# Reading a Helical Binder Against a DNA-Repair Methyltransferase

## The starting design and how it sits

The target is a methylated-DNA–protein-cysteine methyltransferase from Nitrososphaerota, possibly one domain of a longer protein. Enzymes of this family repair DNA by moving an alkyl group from a damaged base onto one of their own cysteines.

Target sequence: MSFNRRNSNKKTSTGHNNHIDGQAVYSLVSNIPPGKVVTYGQLATSLGNSRAARGIGKVLNKNPRPVIVPCHRVVCSDGHVGGYMYGKKRKISLLIKEGIPIDNDIIKDFEKYRISS

The binder is a 74-residue minibinder.

Starting design: PSPLERRIAELERQIEELFERMDVEIAEFLRLKREGSTPELDEAYDQFHRRHKAEYKPLQAELDRVEAALAAAQ

Here is the predicted structure of the unmutated complex.
């Protein structure tokens, strides 16, 4: 007699799904306006998997349409700009052109430019 | 500046020139997308990105090598 198999209620997952839908990531990123940023953690949470922030970085590094899909607007939670497929200097240049002040690879007044969630 | 520093500056200039060309083409793609997005325009952008990435990667790899050589010499 299996009590658990007769229960059709949602179980707390023992198999945490670490798969990240890249198109869902690109869709969320496409909504970030110029002059604003979000964090990898904010994207992970929006996708329903707050532990997937590192995997989001890998998805963004494969972005087939950089700038058009603005992966340069995704940054670290501490305000560091993070990596970019065309290098950190290029990412900083793109953000500065959008009016975001950066010093020593860190966004100045970070919470001003971070989209609230 | 040392020969390694001169090589770094030359590679950085070549990468900057690549990015300047990319910026011009991206602005044109953005202008065209405002007129209407099509699968043909999206495919053209995908091909443009692949060509620029193929140009960028060897330049950045060489820059990384020369920067490592400079750091080791100090």
């Amino acid at each position: 007699m299996s009590f658990n198999r007769r229960n059709s209620n949602k179980k707390t997952s023992t198999g945490h799904n670490n798969h990240i839908d890249g198109q869902a990531v690109y869709s969320l990123v496409s909504n970030i306006p110029p002059g604003k940023v979000v964090t990898y953690g904010q994207l992970a949470t929006s996708l329903g998997n707050s532990r997937a922030a590192r995997g989001i970085g890998k998805v963004l590094n494969k972005n087939p349409r950089p700038v058009i899909v603005p992966c340069h607007r995704v940054v670290c939670s501490d305000g560091h700009v993070g990596g970019y497929m065309y290098g950190k200097k290029r990412k900083i240049s793109l953000l500065i052109k959008e009016g975001i002040p950066i010093d020593n690879d860190i966004i100045k007044d970070f919470e001003k430019y971070r989209i609230s969630s | 500046p040392s020969p390694l520093e001169r090589r770094i500056a030359e590679l950085e200039r070549q990468i900057e020139e690549l990015f300047e060309r990319m910026d011009v083409e991206i602005a044109e793609f953005l202008r065209l997308k405002r007129e209407g997005s099509t699968p043909e325009l999206d495919e053209a952008y995908d091909q443009f990105h692949r060509r620029h990435k193929a140009e960028y990667k060897p330049l950045q790899a060489e820059l990384d090598r020369v920067e490592a050589a400079l750091a080791a010499a100090q």

All structures and outcomes here are computed, not measured: they are what a structure prediction model leads us to expect, and real binding may differ.

In the model, two binder helices meet the target. Helix 1 lays Phe19 and Met22 against the target's Tyr86, with Phe19 also touching Arg90. Asp23 forms salt bridges with the target's Arg90 and Lys97. Further along, Ile26 packs on the target's Val67, while Leu30 and Lys33 pack on its Ile68.

Helix 2 covers the loop from the target's Asn63 to Ile68 and reaches Tyr86. Its Asp42 and Asp46 form salt bridges with the target's Arg65. Tyr45 packs on Arg65 and Ile68, and its side chain hydrogen-bonds to the backbone of Pro66. His49 packs on Pro64, Pro66 and Tyr86 and hydrogen-bonds to Tyr86. Tyr56 packs on Tyr86 and hydrogen-bonds to that residue's backbone.

Each step below changes the incumbent, the best design so far. Try to guess each result before reading it.

## Helix 2 facing the target's Tyr86

What happens when the binder's Tyr56, on helix 2, loses its hydroxyl through the mutation Tyr56Phe?

Result: Tyr56Phe ranks level with the incumbent, so the starting design stays. Phe56 still packs on the target's Tyr86 but gives up the side-chain hydrogen bond to that residue's backbone. Elsewhere, His49 gains a hydrogen bond to the backbone of the target's Asn63, and the backbone of Lys53 gains one to Tyr86. The retained aromatic packing, perhaps helped by these new bonds, may offset the loss.

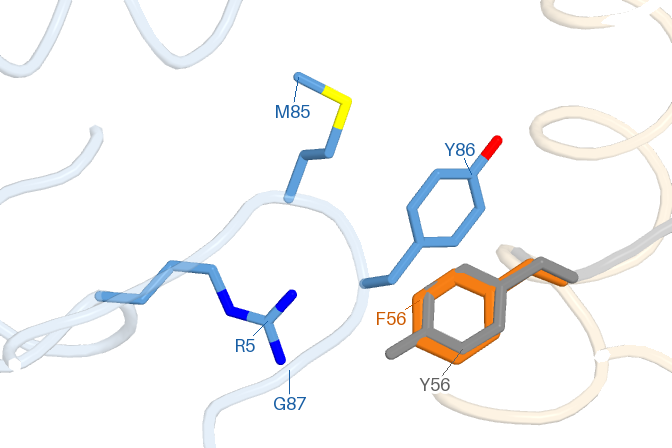
Close-up of Tyr56Phe, with the old side chain gray, the new one orange, and the target's residues, chiefly Met85, Tyr86 and Gly87, in blue. In every panel, a dashed line is a polar contact in that particular model; some don't hold up in repeat predictions, and the text doesn't count them.

How does the same helix respond when His49 is replaced by a larger aromatic residue, in the mutation His49Tyr?

Result: His49Tyr is predicted to bind worse than the incumbent and is not carried forward. Tyr49 keeps the packing on the target's Pro64, Pro66 and Tyr86, but the hydrogen bond histidine made to Tyr86 is gone. Since the packing partners are unchanged, the missing polar contact is a plausible cause.

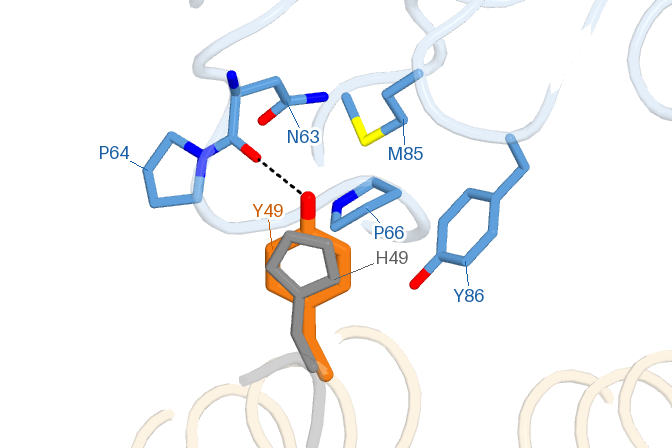
Close-up of His49Tyr beside the target's Pro64, Pro66 and Tyr86.

## Helix 1 at Ile68, and helix 2 alongside

On helix 1, what does exchanging a charged side chain for a nonpolar one do, in the mutation Lys33Met?

Result: with Lys33Met the modelled interface improves, and this design becomes the new incumbent. Both the old lysine and the new methionine pack on the target's Ile68, so the contact partner is the same. Methionine is uncharged and nonpolar, which probably suits an isoleucine neighbor better.

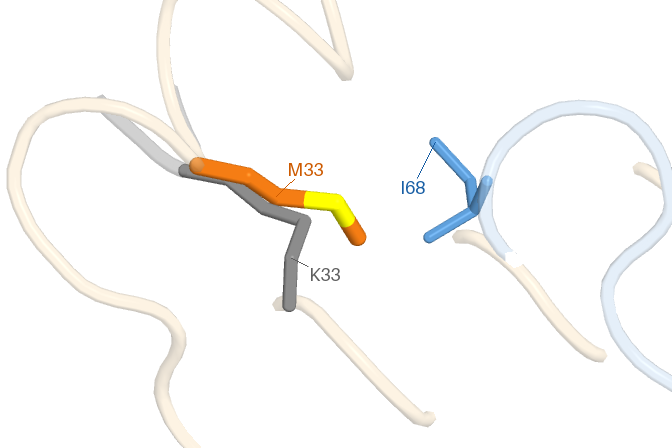
Close-up of Lys33Met next to the target's Ile68.

With Met33 in place, does Tyr56Phe change the ranking?

Result: Tyr56Phe again scores about even with the incumbent, which stays as it is. The side-chain hydrogen bond to the backbone of the target's Tyr86 disappears, while packing on Tyr86 remains. His49 again gains a hydrogen bond to the backbone of Asn63. As before, keeping an aromatic ring here appears to be enough to hold the rank.

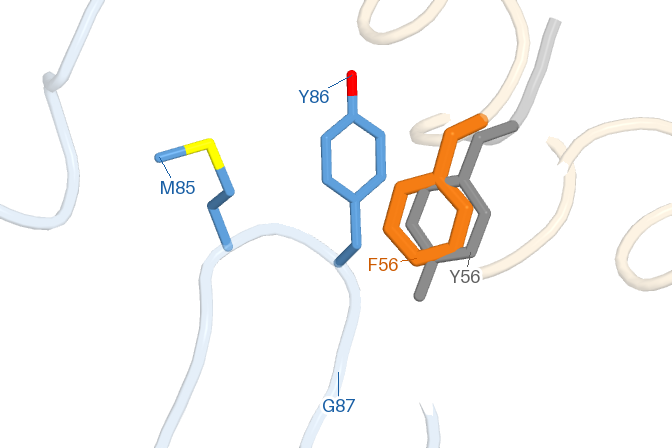
Close-up of Tyr56Phe in the design carrying Met33, with the target's Met85, Tyr86 and Gly87.

What if Tyr45, on helix 2, is cut down to a small polar residue, in the mutation Tyr45Ser?

Result: Tyr45Ser is computed to be unfavorable, and the incumbent is kept. Tyrosine packed on the target's Arg65 and Ile68 and hydrogen-bonded to the backbone of Pro66; Ser45 only grazes Arg65 and Val67. The change is also felt nearby, as Leu30 no longer packs on Ile68 and His49 loses both its packing on Tyr86 and its hydrogen bond to it. Serine's small size probably explains the lost contact at position 45 itself, though not necessarily the whole drop.

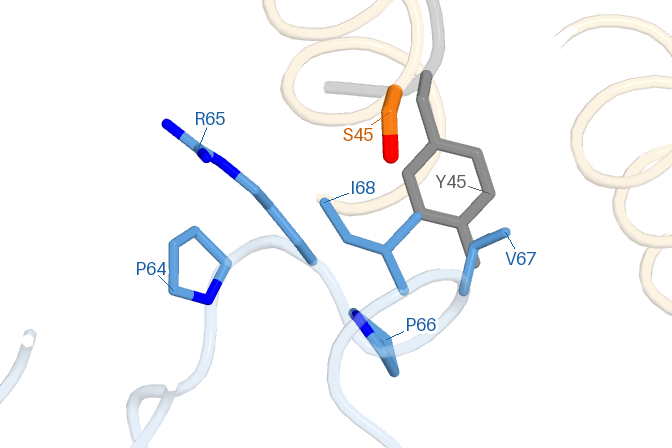
Close-up of Tyr45Ser with the target's Arg65, Pro66, Val67 and Ile68.

## The stretch of helix 2 from position 52 to 56

How does the design fare when His52, on helix 2, becomes serine in the mutation His52Ser?

Result: His52Ser ranks higher than the incumbent and takes its place. Yet histidine made only marginal contact with the target's Tyr86, and so does serine. The listed contacts do not explain the gain.

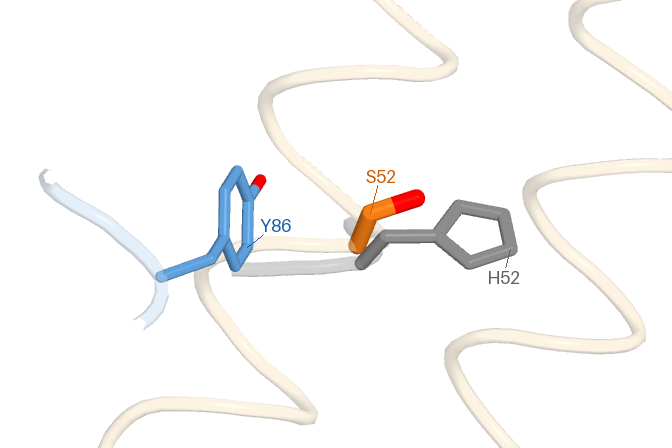
Close-up of His52Ser near the target's Tyr86.

In the design that now carries Met33 and Ser52, can position 56 take the largest aromatic side chain, in the mutation Tyr56Trp?

Result: Tyr56Trp makes no real difference to the predicted ranking, and the incumbent remains. Tyr56 packs on the target's Tyr86 in this incumbent, without the hydrogen bond seen earlier, and Trp56 packs on the same residue. One aromatic side chain seems to stand in for another.

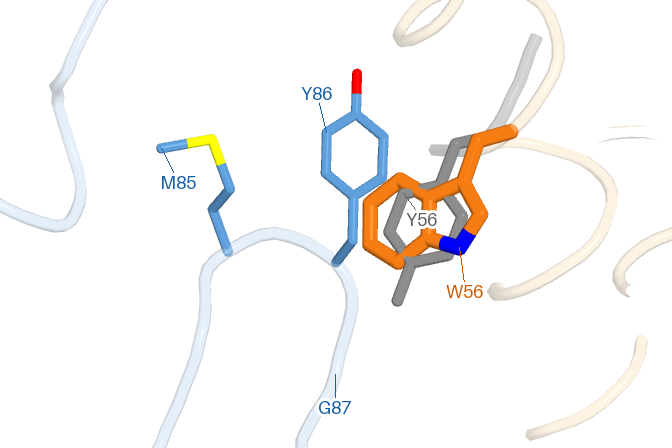
Close-up of Tyr56Trp with the target's Met85, Tyr86 and Gly87.

And if position 56 stays nonpolar but is no longer aromatic, in the mutation Tyr56Leu?

Result: Tyr56Leu scores far below the incumbent and is dropped. Leu56 still packs on the target's Tyr86, and the backbone of His49 even gains a hydrogen bond to that residue, while Asp46 loses its salt bridge with Arg65. Because phenylalanine and tryptophan hold their rank here, the loss of the aromatic ring is the likeliest culprit.

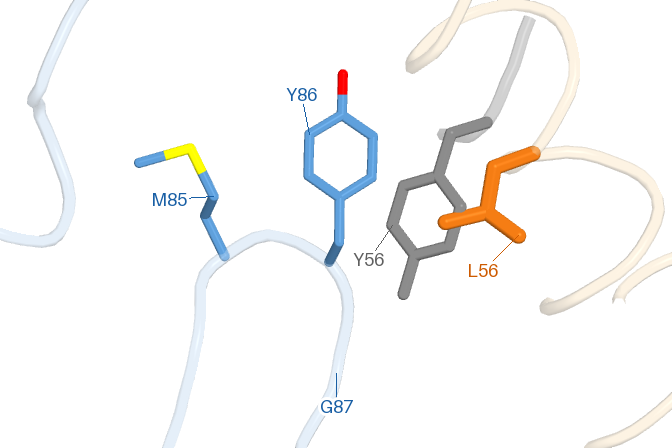
Close-up of Tyr56Leu with the target's Met85, Tyr86 and Gly87.

Does Tyr56Phe stand any differently now that Ser52 is present?

Result: Tyr56Phe once more comes out on a par with the incumbent, which is retained. Both side chains pack on the target's Tyr86, and the backbone of Lys53 gains a hydrogen bond to it. There was no side-chain hydrogen bond from Tyr56 to lose in this incumbent, and the aromatic ring is kept, which fits the unchanged rank.

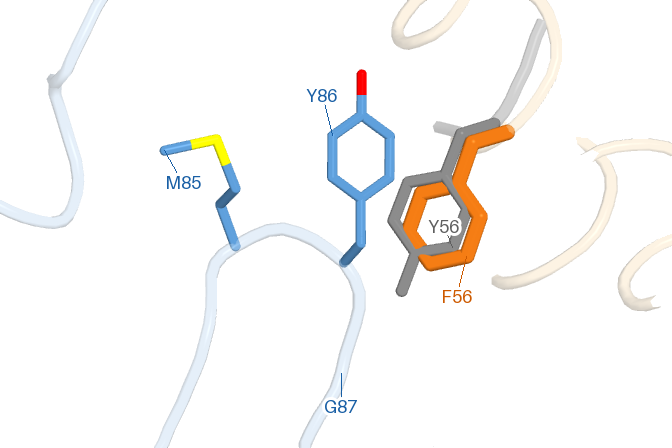
Close-up of Tyr56Phe in the design carrying Met33 and Ser52, with the target's Met85, Tyr86 and Gly87.

## Around the target's Arg65 and Arg90

Tyr45Ser can also be tried in the design with Ser52. How does it rank there?

Result: Tyr45Ser now lands level with the incumbent, which still stands. Again, most of tyrosine's contact is lost: its packing on the target's Arg65 and Ile68 and its hydrogen bond to the backbone of Pro66 give way to slight touches on Arg65 and Ile68. His49 lets go of Tyr86 but packs on Arg65 instead. That new packing may compensate in part, but the contacts do not settle why the same mutation was worse before Ser52 arrived.

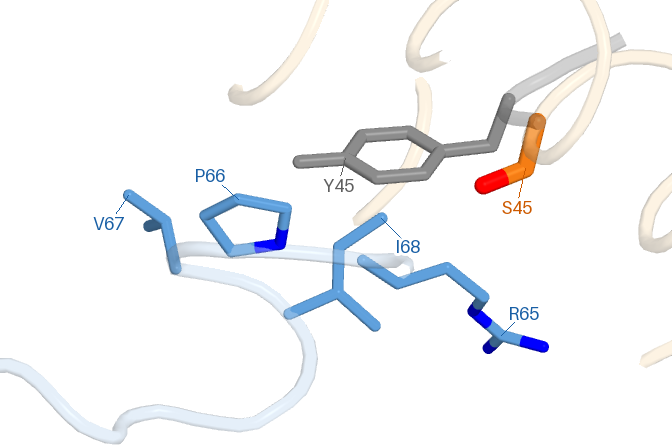
Close-up of Tyr45Ser in the design carrying Ser52, with the target's Arg65, Pro66, Val67 and Ile68.

On helix 1, what follows from giving position 22 a negative charge, in the mutation Met22Glu?

Result: Met22Glu is predicted to bind much worse, so methionine stays. Met22 packs on the target's Tyr86; Glu22 gives that up and forms a salt bridge with Arg90 instead. The new charge pair apparently does not repay the lost nonpolar packing.

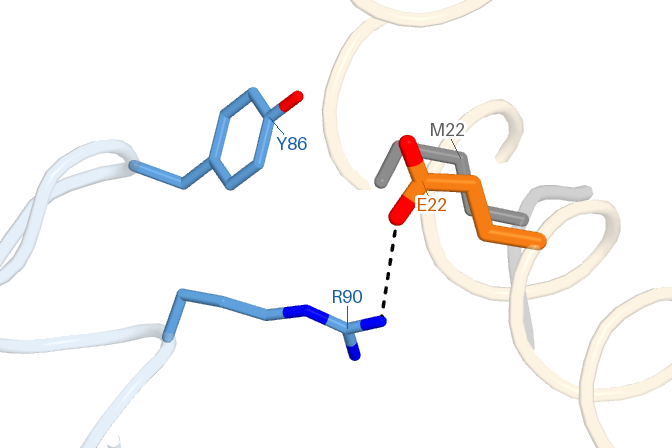
Close-up of Met22Glu with the target's Tyr86 and Arg90.

What if a negative charge is removed from helix 2, in the mutation Asp42Ala?

Result: Asp42Ala is computed to be neither favorable nor unfavorable, and the incumbent is unchanged. Asp42 packs on the target's Arg65 and forms a salt bridge with it, whereas Ala42 hardly reaches it. Asp46 also pairs with Arg65 in the incumbent, which may make the second acid dispensable.

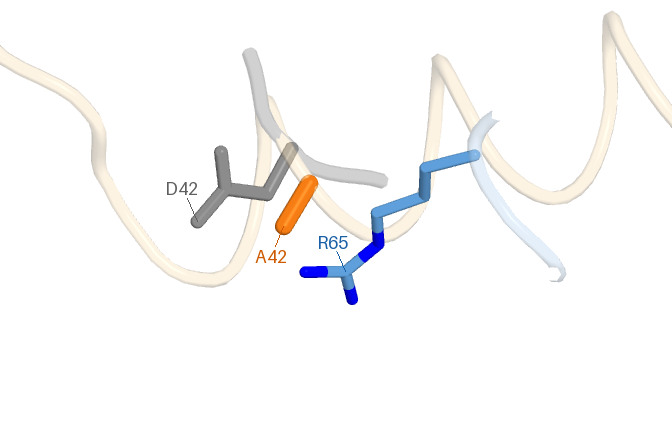
Close-up of Asp42Ala beside the target's Arg65.

Position 45 lies between those two acids in sequence. What does a third one do there, in the mutation Tyr45Glu?

Result: with Tyr45Glu the modelled interface deteriorates badly, and the mutation is rejected. Glu45 gains a salt bridge with the target's Arg65, packs on Arg65 and Val67, and hydrogen-bonds to the backbone of Val67. Meanwhile Asp46 loses its own salt bridge with Arg65, and Leu30 shifts its packing from Ile68 to Val67, where Phe29 joins it. Serine held level in this same design, so lost tyrosine contact alone is a poor explanation; crowding another negative charge beside Asp42 and Asp46 is a likelier one.

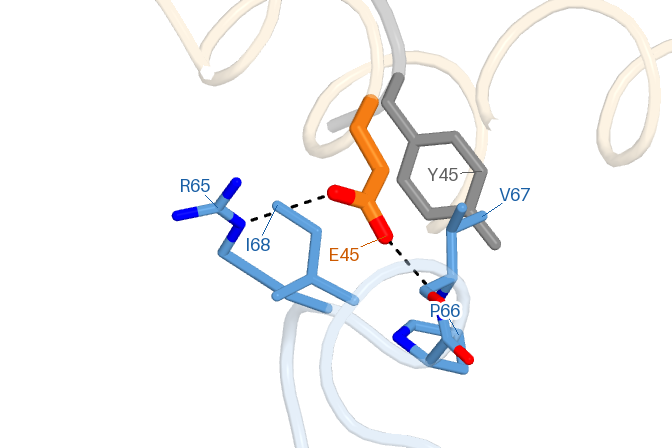
Close-up of Tyr45Glu with the target's Arg65, Pro66, Val67 and Ile68.

## From His49 to Lys53, and back to Leu30

How does position 49 take a purely nonpolar side chain, in the mutation His49Leu?

Result: His49Leu ranks far lower than the incumbent, and histidine is kept. His49 packs on the target's Pro64, Pro66 and Tyr86 and hydrogen-bonds to Tyr86. Leu49 packs on Arg65 and Pro66 only. Leucine cannot make a side-chain hydrogen bond, and here contact with Tyr86 is lost altogether, which together may account for the fall.

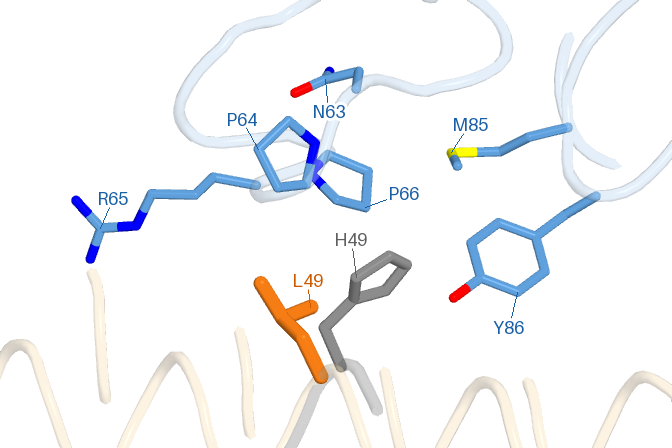
Close-up of His49Leu with the target's Pro64, Arg65, Pro66 and Tyr86.

One helical turn on, what does replacing a lysine with methionine do, in the mutation Lys53Met?

Result: Lys53Met scores above the incumbent and replaces it. Lys53 makes only slight contact with the target's Tyr86, but Met53 packs on both Met85 and Tyr86. The backbones of residues 53 and 49 each gain a hydrogen bond to Tyr86, while Asp46 loses its salt bridge with Arg65. The added nonpolar packing is a reasonable explanation for the gain.

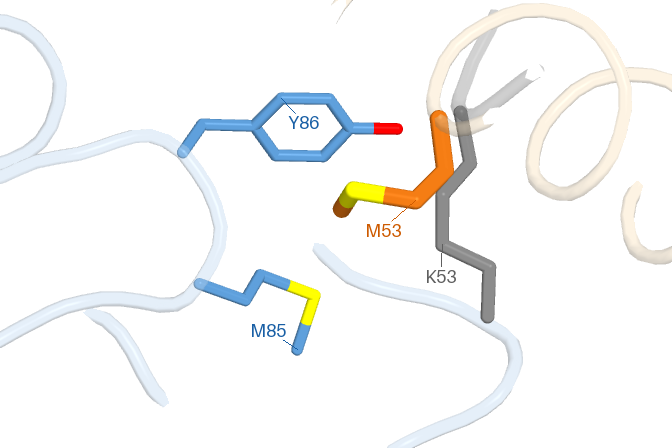
Close-up of Lys53Met with the target's Met85 and Tyr86.

Back on helix 1, can one nonpolar residue replace another, in the mutation Leu30Met?

Result: Leu30Met leaves the predicted ranking essentially where it was, so Leu30 remains. Both side chains pack on the target's Ile68. They are similar in size and both nonpolar, which fits the even result.

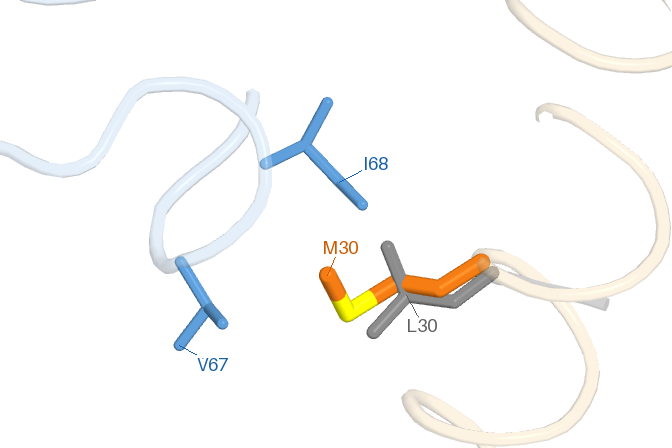
Close-up of Leu30Met with the target's Val67 and Ile68.

## The finished design

The best design is the one carrying Lys33Met, His52Ser and Lys53Met. It ranks far above the starting design, and the model is confident in its interface.

Final design: PSPLERRIAELERQIEELFERMDVEIAEFLRLMREGSTPELDEAYDQFHRRSMAEYKPLQAELDRVEAALAAAQ

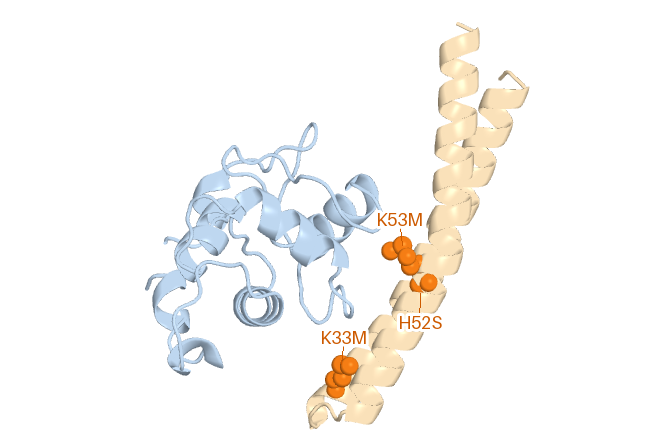
The whole final complex, with the target pale blue, the binder pale orange, and the side chains that differ from the start shown as orange spheres.

## What this target wants from a binder

The predictions favor nonpolar side chains on helix 1 where it meets the target's Tyr86 and Ile68. Methionine at 22 is far preferable to glutamate, methionine at 33 is better than lysine, and leucine and methionine serve equally at 30.

On helix 2, position 56 calls for an aromatic ring against the target's Tyr86: tyrosine, phenylalanine and tryptophan rank alike, while leucine is much worse. Position 49 favors histidine, which combines packing with a hydrogen bond to Tyr86; tyrosine and leucine both fall short. At 53, methionine's contact with Met85 and Tyr86 is preferred to lysine. Serine is preferred to histidine at 52, for reasons the contacts do not show.

Around the target's Arg65, more charge is not automatically better. Asp42 can become alanine without a predicted penalty, and the final design no longer shows the salt bridge from Asp46. At 45, tyrosine is the safe choice, serine's effect depends on the rest of the design, and glutamate is best avoided.

Phe19, Asp23 and Ile26 also touch the target in the final model, but no mutation tests them, so their importance remains open.